Engineer: The target is a phosphotransferase family protein from Actinomycetes.

Target sequence: MHTQFLALLDRLPAETDLTAAEQDRLRDLAAELPALLDGLAACGLPETLLHGDFHPGNWRTSDGSPVVVDYADACLGHPALDGLRPRAYLTQEAWQHAAGVWTAAWREHAPGSDPRRALELAEPLYHLSYALRYQEFLDHIEPSERPYHEGDPAAELRAVLAPGVSTR

Starting minibinder: QNFNLNFKKKDTKPGDELTLEFAGEFMKAFIGDLLEFALPAYKEFKAKGKPAPGLRWRWVGGEEVTDEDLFKLLKRLAEEKEAN

Structure prediction before any mutation:
């Protein structure tokens, strides 16, 4: 992830309207990313199979049992990246409950882990992962369709910077 | 099997009104499902010496997974499932 993020940062200033201040902050994050990744690994959750798009629109039931669909984005990575996906689709109360269940399930599987801390540390990585995915999508669509999506990587990168601050 | 087909639209019925219990059930079941996928995938890889046909895996960020990396991960997940 770190190498891919550095490559994205070198490319995006020519393709987006990120300000110099935003670019400087993103480069500071890039410098901190190895320590963030080490802290995330120290939470005691293993890298695993990810759904890659674990939002409630992909949740179904079959005979009363939960079923997840649409594995087109399946990948390998830290489980907190899937765990964070539903947050934008849930109420605050539903998210707190879902995160609590996710945390308890991972502690049962990996006793002594810190999955709550993993969710906190993974938040910037979550936005970076979507920025990278959106750039990959842009690189492979028809050139005539690019104007409809070309702002998406930068929008995710700004989300990394904006816990209570807007740079738009 | 009897799902609401409009989960991706705001005007769809139950998918937009997730209960606290419902959201929690998906988080728990999904973690279980990851482990259920790993064991048969590891067994097939071990038997055939390569990943299941038609599967192309990437790391988050788009880097391709080597067959060796995938095997090591699936083996670890399968061992974790058996330990629990």
């Amino acid at each position: 992830m770190h190498t891919q993020f550095l490559a994205l940062l070198d490319r995006l200033p020519a393709e987006t309207d990120l300000t110099a201040a935003e670019q400087d902050r993103l480069r500071d994050l890039a410098a901190e990313l190895p320590a963030l990744l080490d802290g995330l690994a120290a939470c005691g959750l293993p890298e695993t199979l990810l759904h890659g798009d674990f939002h409630p629109g992909n949740w179904r039931t079959s005979d009363g049992s939960p079923v997840v669909v649409d594995y087109a984005d399946a990948c390998l990575g830290h489980p907190a990246l899937d765990g964070l996906r539903p947050r934008a689709y849930l109420t605050q109360e539903a998210w707190q409950h879902a995160a609590g269940v996710w945390t308890a399930a991972w502690r049962e599987h990996a006793p002594g882990s810190d999955p709550r801390r993993a969710l906190e540390l993974a938040e910037p990585l979550y936005h970076l992962s979507y920025a990278l995915r959106y750039q990959e999508f842009l690189d492979h669509i028809e050139p005539s369709e690019r104007p409809y999506h070309e702002g998406d990587p930068a929008a995710e990168l700004r989300a990394v910077l904006a816990p209570g601050v807007s740079t738009r | 099997q009897n799902f609401n087909l409009n989960f991706k639209k705001k005007d769809t019925k139950p998918g937009d009104e997730l209960t606290l219990e419902f959201a929690g059930e998906f988080m728990k079941a999904f973690i279980g499902d990851l482990l259920e996928f790993a064991l048969p995938a590891y067994k097939e890889f071990k038997a055939k010496g390569k990943p299941a046909p038609g599967l192309r895996w990437r790391w988050v960020g788009g880097e391709e997974v080597t067959d060796e990396d995938l095997f090591k991960l699936l083996k670890r997940l399968a061992e974790e499932k058996e330990a629990n």

Analyst: All structures and changes in binding here are predictions, not measurements.

Engineer: The first round changes the binder's W to L at position 59, in a loop. What happens?

Analyst: The modelled interface deteriorates, so the starting design remains our template. The tryptophan rests against target E47 and L76, which leucine may be too small to cover. The variant cannot be placed reliably, so its contacts are unknown.

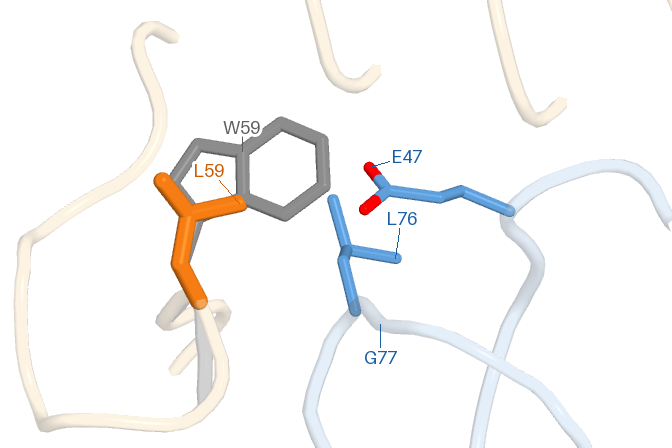
W to L at binder position 59, with the old side chain gray, the new one orange, and target E47, L76 and G77 blue. Here and below, any dashes link polar atoms that lie close in one sampled model; the text counts only contacts that most of the models share.

Engineer: What about W to Y at position 59, with E to D at position 21 in the first helix?

Analyst: The modelled interface holds level, and the template stays. Tyrosine keeps target L76 but loses E47, while either acid at 21 only grazes target H97. The binder shifts, and an aromatic ring at 59 may suffice, though neither edit is tested alone.

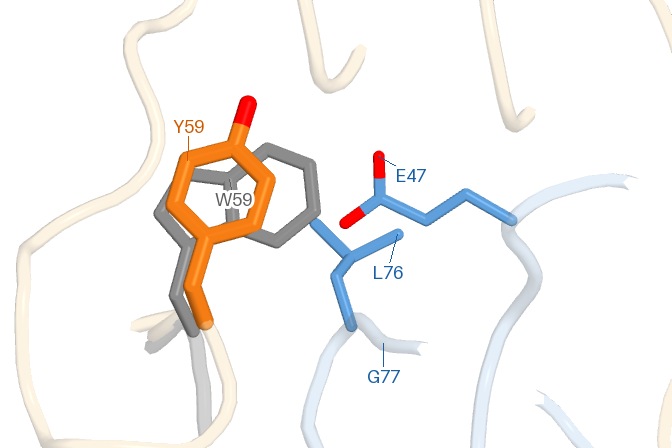
W to Y at position 59, beside target E47, L76 and G77.

Engineer: And L to V at position 34, in the first helix?

Analyst: The modelled interface improves greatly, making this the template. Both side chains meet target L49, but the binder repositions and its F30 gains target Y71. The benefit may come from that overall seating more than from valine's own contact.

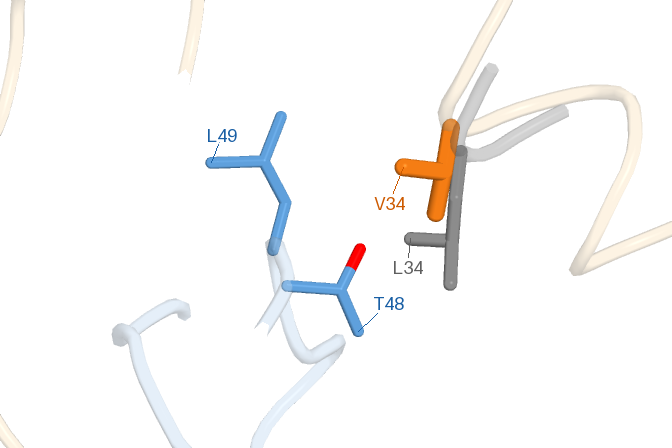
L to V at position 34, near target T48 and L49.

Engineer: How does E to L at position 80, in the second helix, fare?

Analyst: The modelled interface deteriorates, and the edit is dropped. Leucine cannot make glutamate's hydrogen bond to target H109 and finds no lasting partner here. The binder moves, its F30 leaving target Y71. In this template, the lost bond seems to go uncompensated.

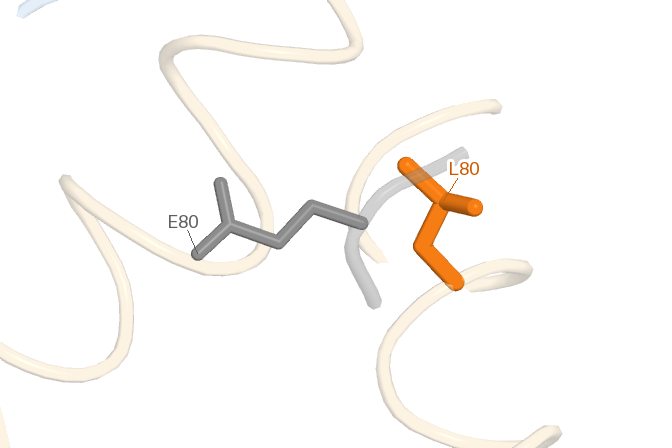
E to L at position 80, with the old binder overlaid on the new pose.

Engineer: Take K to E at loop position 10, plus L to M at position 74 in the second helix.

Analyst: Together they make the modelled interface deteriorate, so neither is kept. Binder K10 brushes target R60, and binder L74 brushes target L49; neither replacement holds a contact, and the binder settles differently. Placing an acid near arginine brings no salt bridge, but the blame cannot be divided.

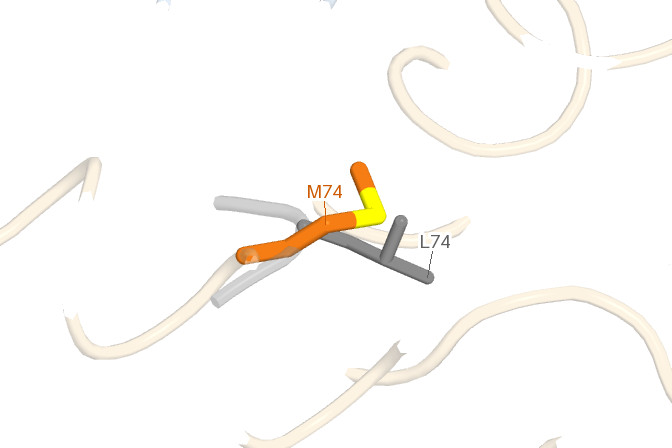
L to M at position 74, with the old binder superimposed on the new pose.

Engineer: What does F to M at position 37, in the first helix, do?

Analyst: The modelled interface deteriorates, leaving the template as it is. Phenylalanine lightly touches target L49, whereas methionine has no stable partner. As the binder moves, its W57 loses target A74 and its F30 loses target Y71. The rigid ring may help maintain the seating.

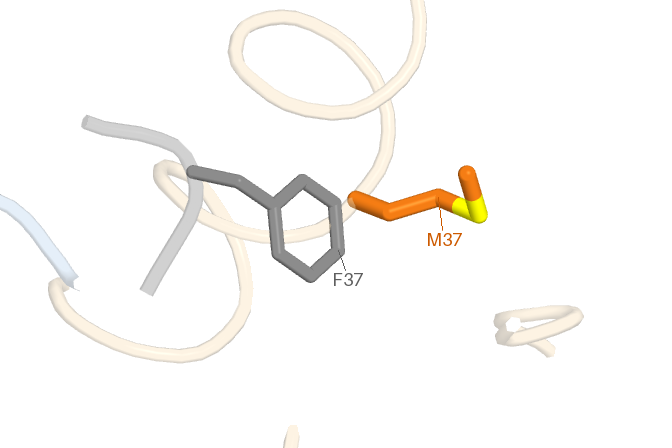
F to M at position 37, with the old binder laid over the new pose.

Engineer: And L to V at position 73, in the second helix?

Analyst: The modelled interface improves, and valine joins the template. Leucine lies against target T48, L49 and L76; valine meets E47 and L76. Binder R76 gains a hydrogen bond to the backbone of target G44, and binder E80 reaches target A110. The shorter side chain perhaps lets this helix fit more snugly.

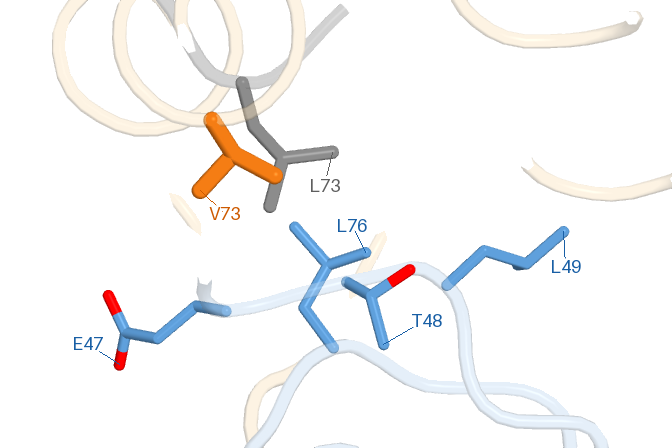
L to V at position 73, among target E47, T48, L49 and L76.

Engineer: This round pairs F to V at position 26, in the first helix, with E to L at position 80.

Analyst: With both, the modelled interface improves, and both carry forward. Position 26 goes from target W59, R60 and P66 to F54 and W59, a more uniformly hydrophobic patch. Position 80 trades target H109 for P46 and keeps A110, although binder R76 loses its bond to target G44. Unlike before, leucine has nonpolar partners, but neither edit can be credited alone.

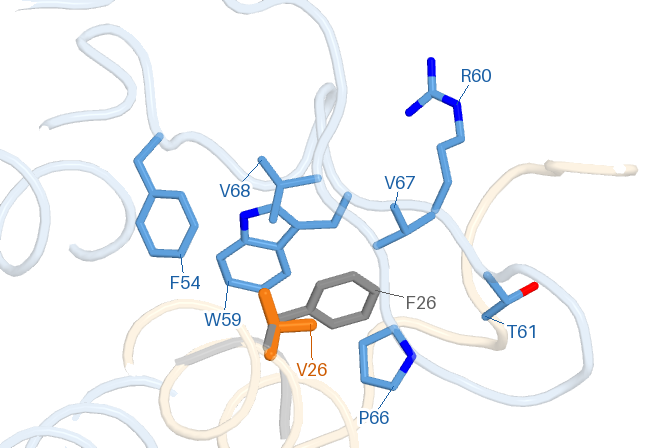
F to V at position 26, with target residues including F54, W59, R60 and P66.

Engineer: What comes of F to Y at position 3, in a loop?

Analyst: The modelled interface deteriorates sharply, so phenylalanine stays. Its ring sits against target A74, while tyrosine finds no firm contact. The binder rearranges, and its L5 and F30 lose target Y71. The added hydroxyl may be costly to bury there.

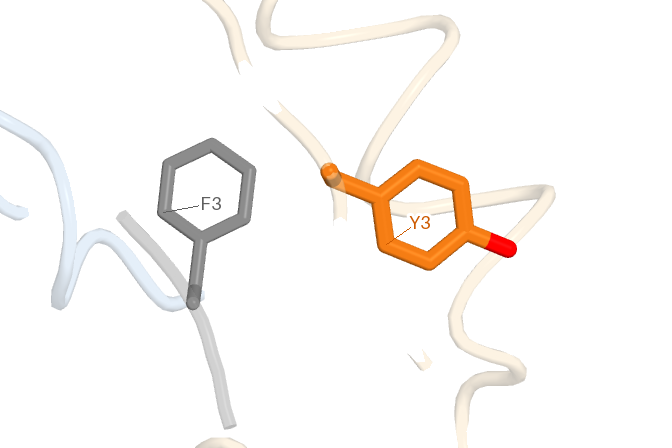
F to Y at position 3, with the old binder overlaid on the new pose.

Engineer: How about K to F at loop position 9?

Analyst: The modelled interface is essentially unchanged, and the template stands. Lysine skims target V67, whereas phenylalanine rests on target V69, and binder V26 gains target P66. The contacts don't explain why this extra packing brings no benefit.

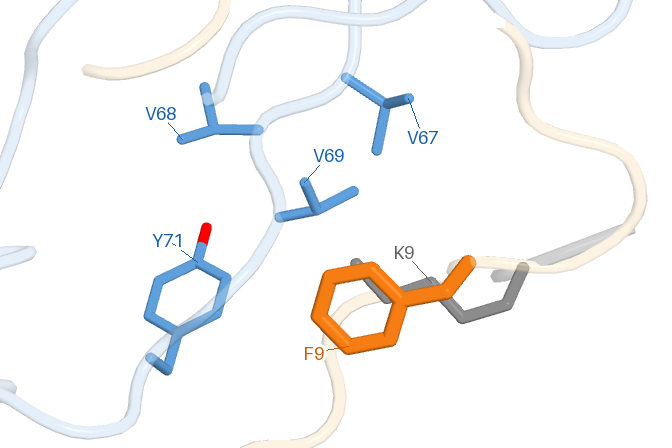
K to F at position 9, near target V67, V68, V69 and Y71.

Engineer: And L to F at position 74?

Analyst: There the modelled interface deteriorates badly, and leucine is retained. Leucine scarcely reaches target L49, while phenylalanine engages L49, Y71 and A74. But binder F3 loses target A74, and binder F30 loses target Y71. The new ring probably competes for their partners and displaces the binder.

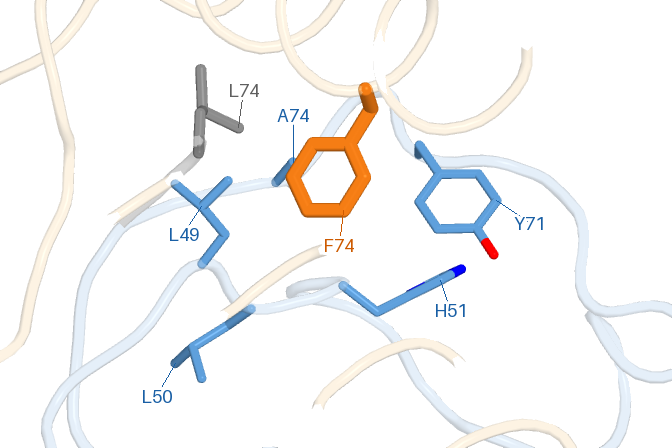
L to F at position 74, with the old binder overlaid on the new pose, near target L49, Y71 and A74.

Engineer: What follows from M to V at position 27, in the first helix?

Analyst: Little changes in the modelled interface, and methionine stays. Valine keeps target F54 and W102 but gives up P86 and A98. That suggests the aromatic partners matter most here.

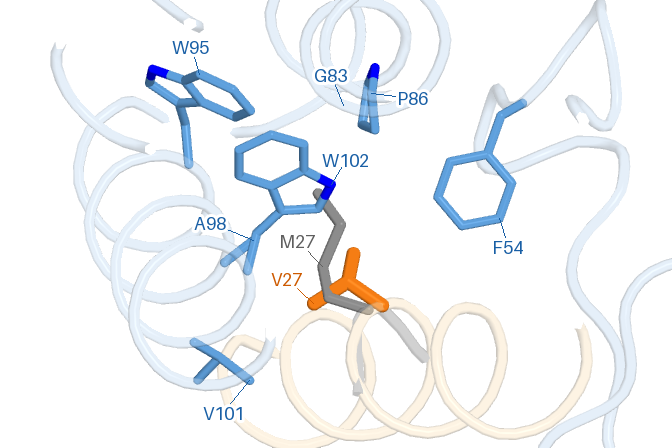
M to V at position 27, with target residues including F54, P86, A98 and W102.

Engineer: Suppose we reverse an earlier edit, with V to L at position 34.

Analyst: The modelled interface stays about level, so the template keeps valine. Either residue contacts target L49, and binder F30 adds target D82. Valine's earlier large advantage apparently depends on the surrounding design, which has since changed at 26, 73 and 80.

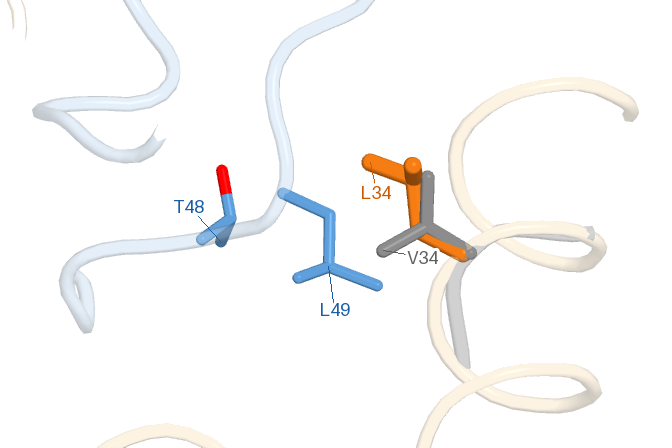
V to L at position 34, beside target T48 and L49.

Engineer: What about G to M at position 24, in the first helix?

Analyst: The modelled interface deteriorates severely, and the edit is discarded. Glycine only just meets target H97, A98 and V101. Methionine presses against H97 and V101, and the binder moves, its F3, M27 and F30 losing target A74, P86 and Y71 respectively. Having no side chain likely lets glycine bring the helices close.

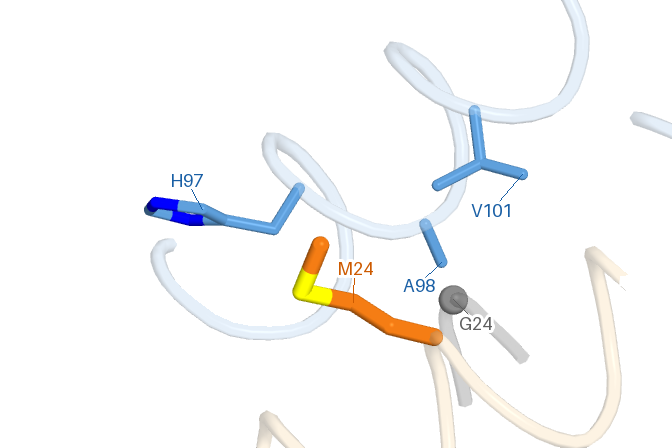
G to M at position 24, facing target H97, A98 and V101.

Engineer: And L to P at position 35, in the same helix?

Analyst: The modelled interface deteriorates greatly, so leucine remains. It leans on target H109, whereas proline meets target L49 and Y71 in an altered arrangement that breaks the backbone hydrogen bond between binder K13 and target T61. Proline lacks a backbone amide hydrogen and plausibly distorts the helix.

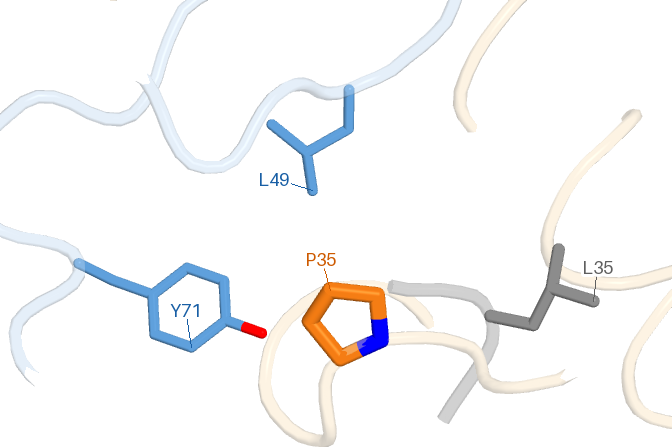
L to P at position 35, with the old binder overlaid on the new pose, beside target L49 and Y71.

Engineer: Which design comes out best overall?

Analyst: The template with valine at 26, 34 and 73 and leucine at 80. Its modelled interface is much improved over the start and is predicted with confidence.

Final sequence: QNFNLNFKKKDTKPGDELTLEFAGEVMKAFIGDVLEFALPAYKEFKAKGKPAPGLRWRWVGGEEVTDEDLFKVLKRLAELKEAN

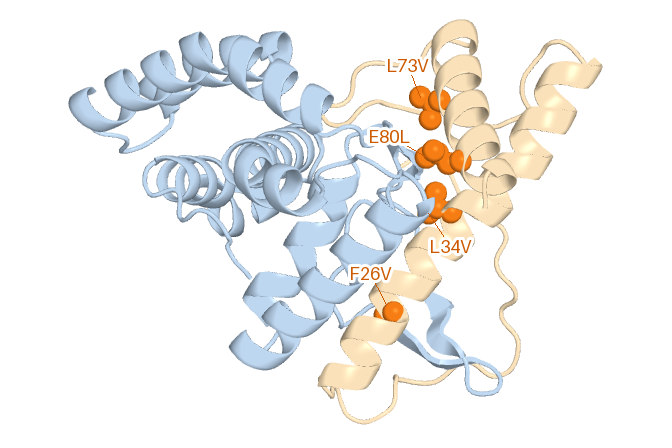
The whole final complex, with the target pale blue, the binder pale orange, and side chains that differ from the start as orange spheres.

Engineer: What does this target want from a binder?

Analyst: The predictions favor a hydrophobic helix face, with binder positions 26, 27, 30 and 31 covering target F54, W59, Y71, W102 and W106. Alongside it, binder W57, W59 and V60 line the region around target L76, supported by backbone hydrogen bonds.

They favor phenylalanine at binder positions 3 and 37, an aromatic ring at 59, glycine at 24, leucine at 35 and compact valine at 73. Position 27 accepts methionine or valine, and valine's edge at 34 depends on context. Valine at 26 and leucine at 80 are supported only as a pair.

They disfavor a hydroxyl on the ring at 3, bulk at 24, an aromatic ring at 74 and proline at 35. Added contacts tend not to help when they displace existing ones, particularly that of binder F30 with target Y71.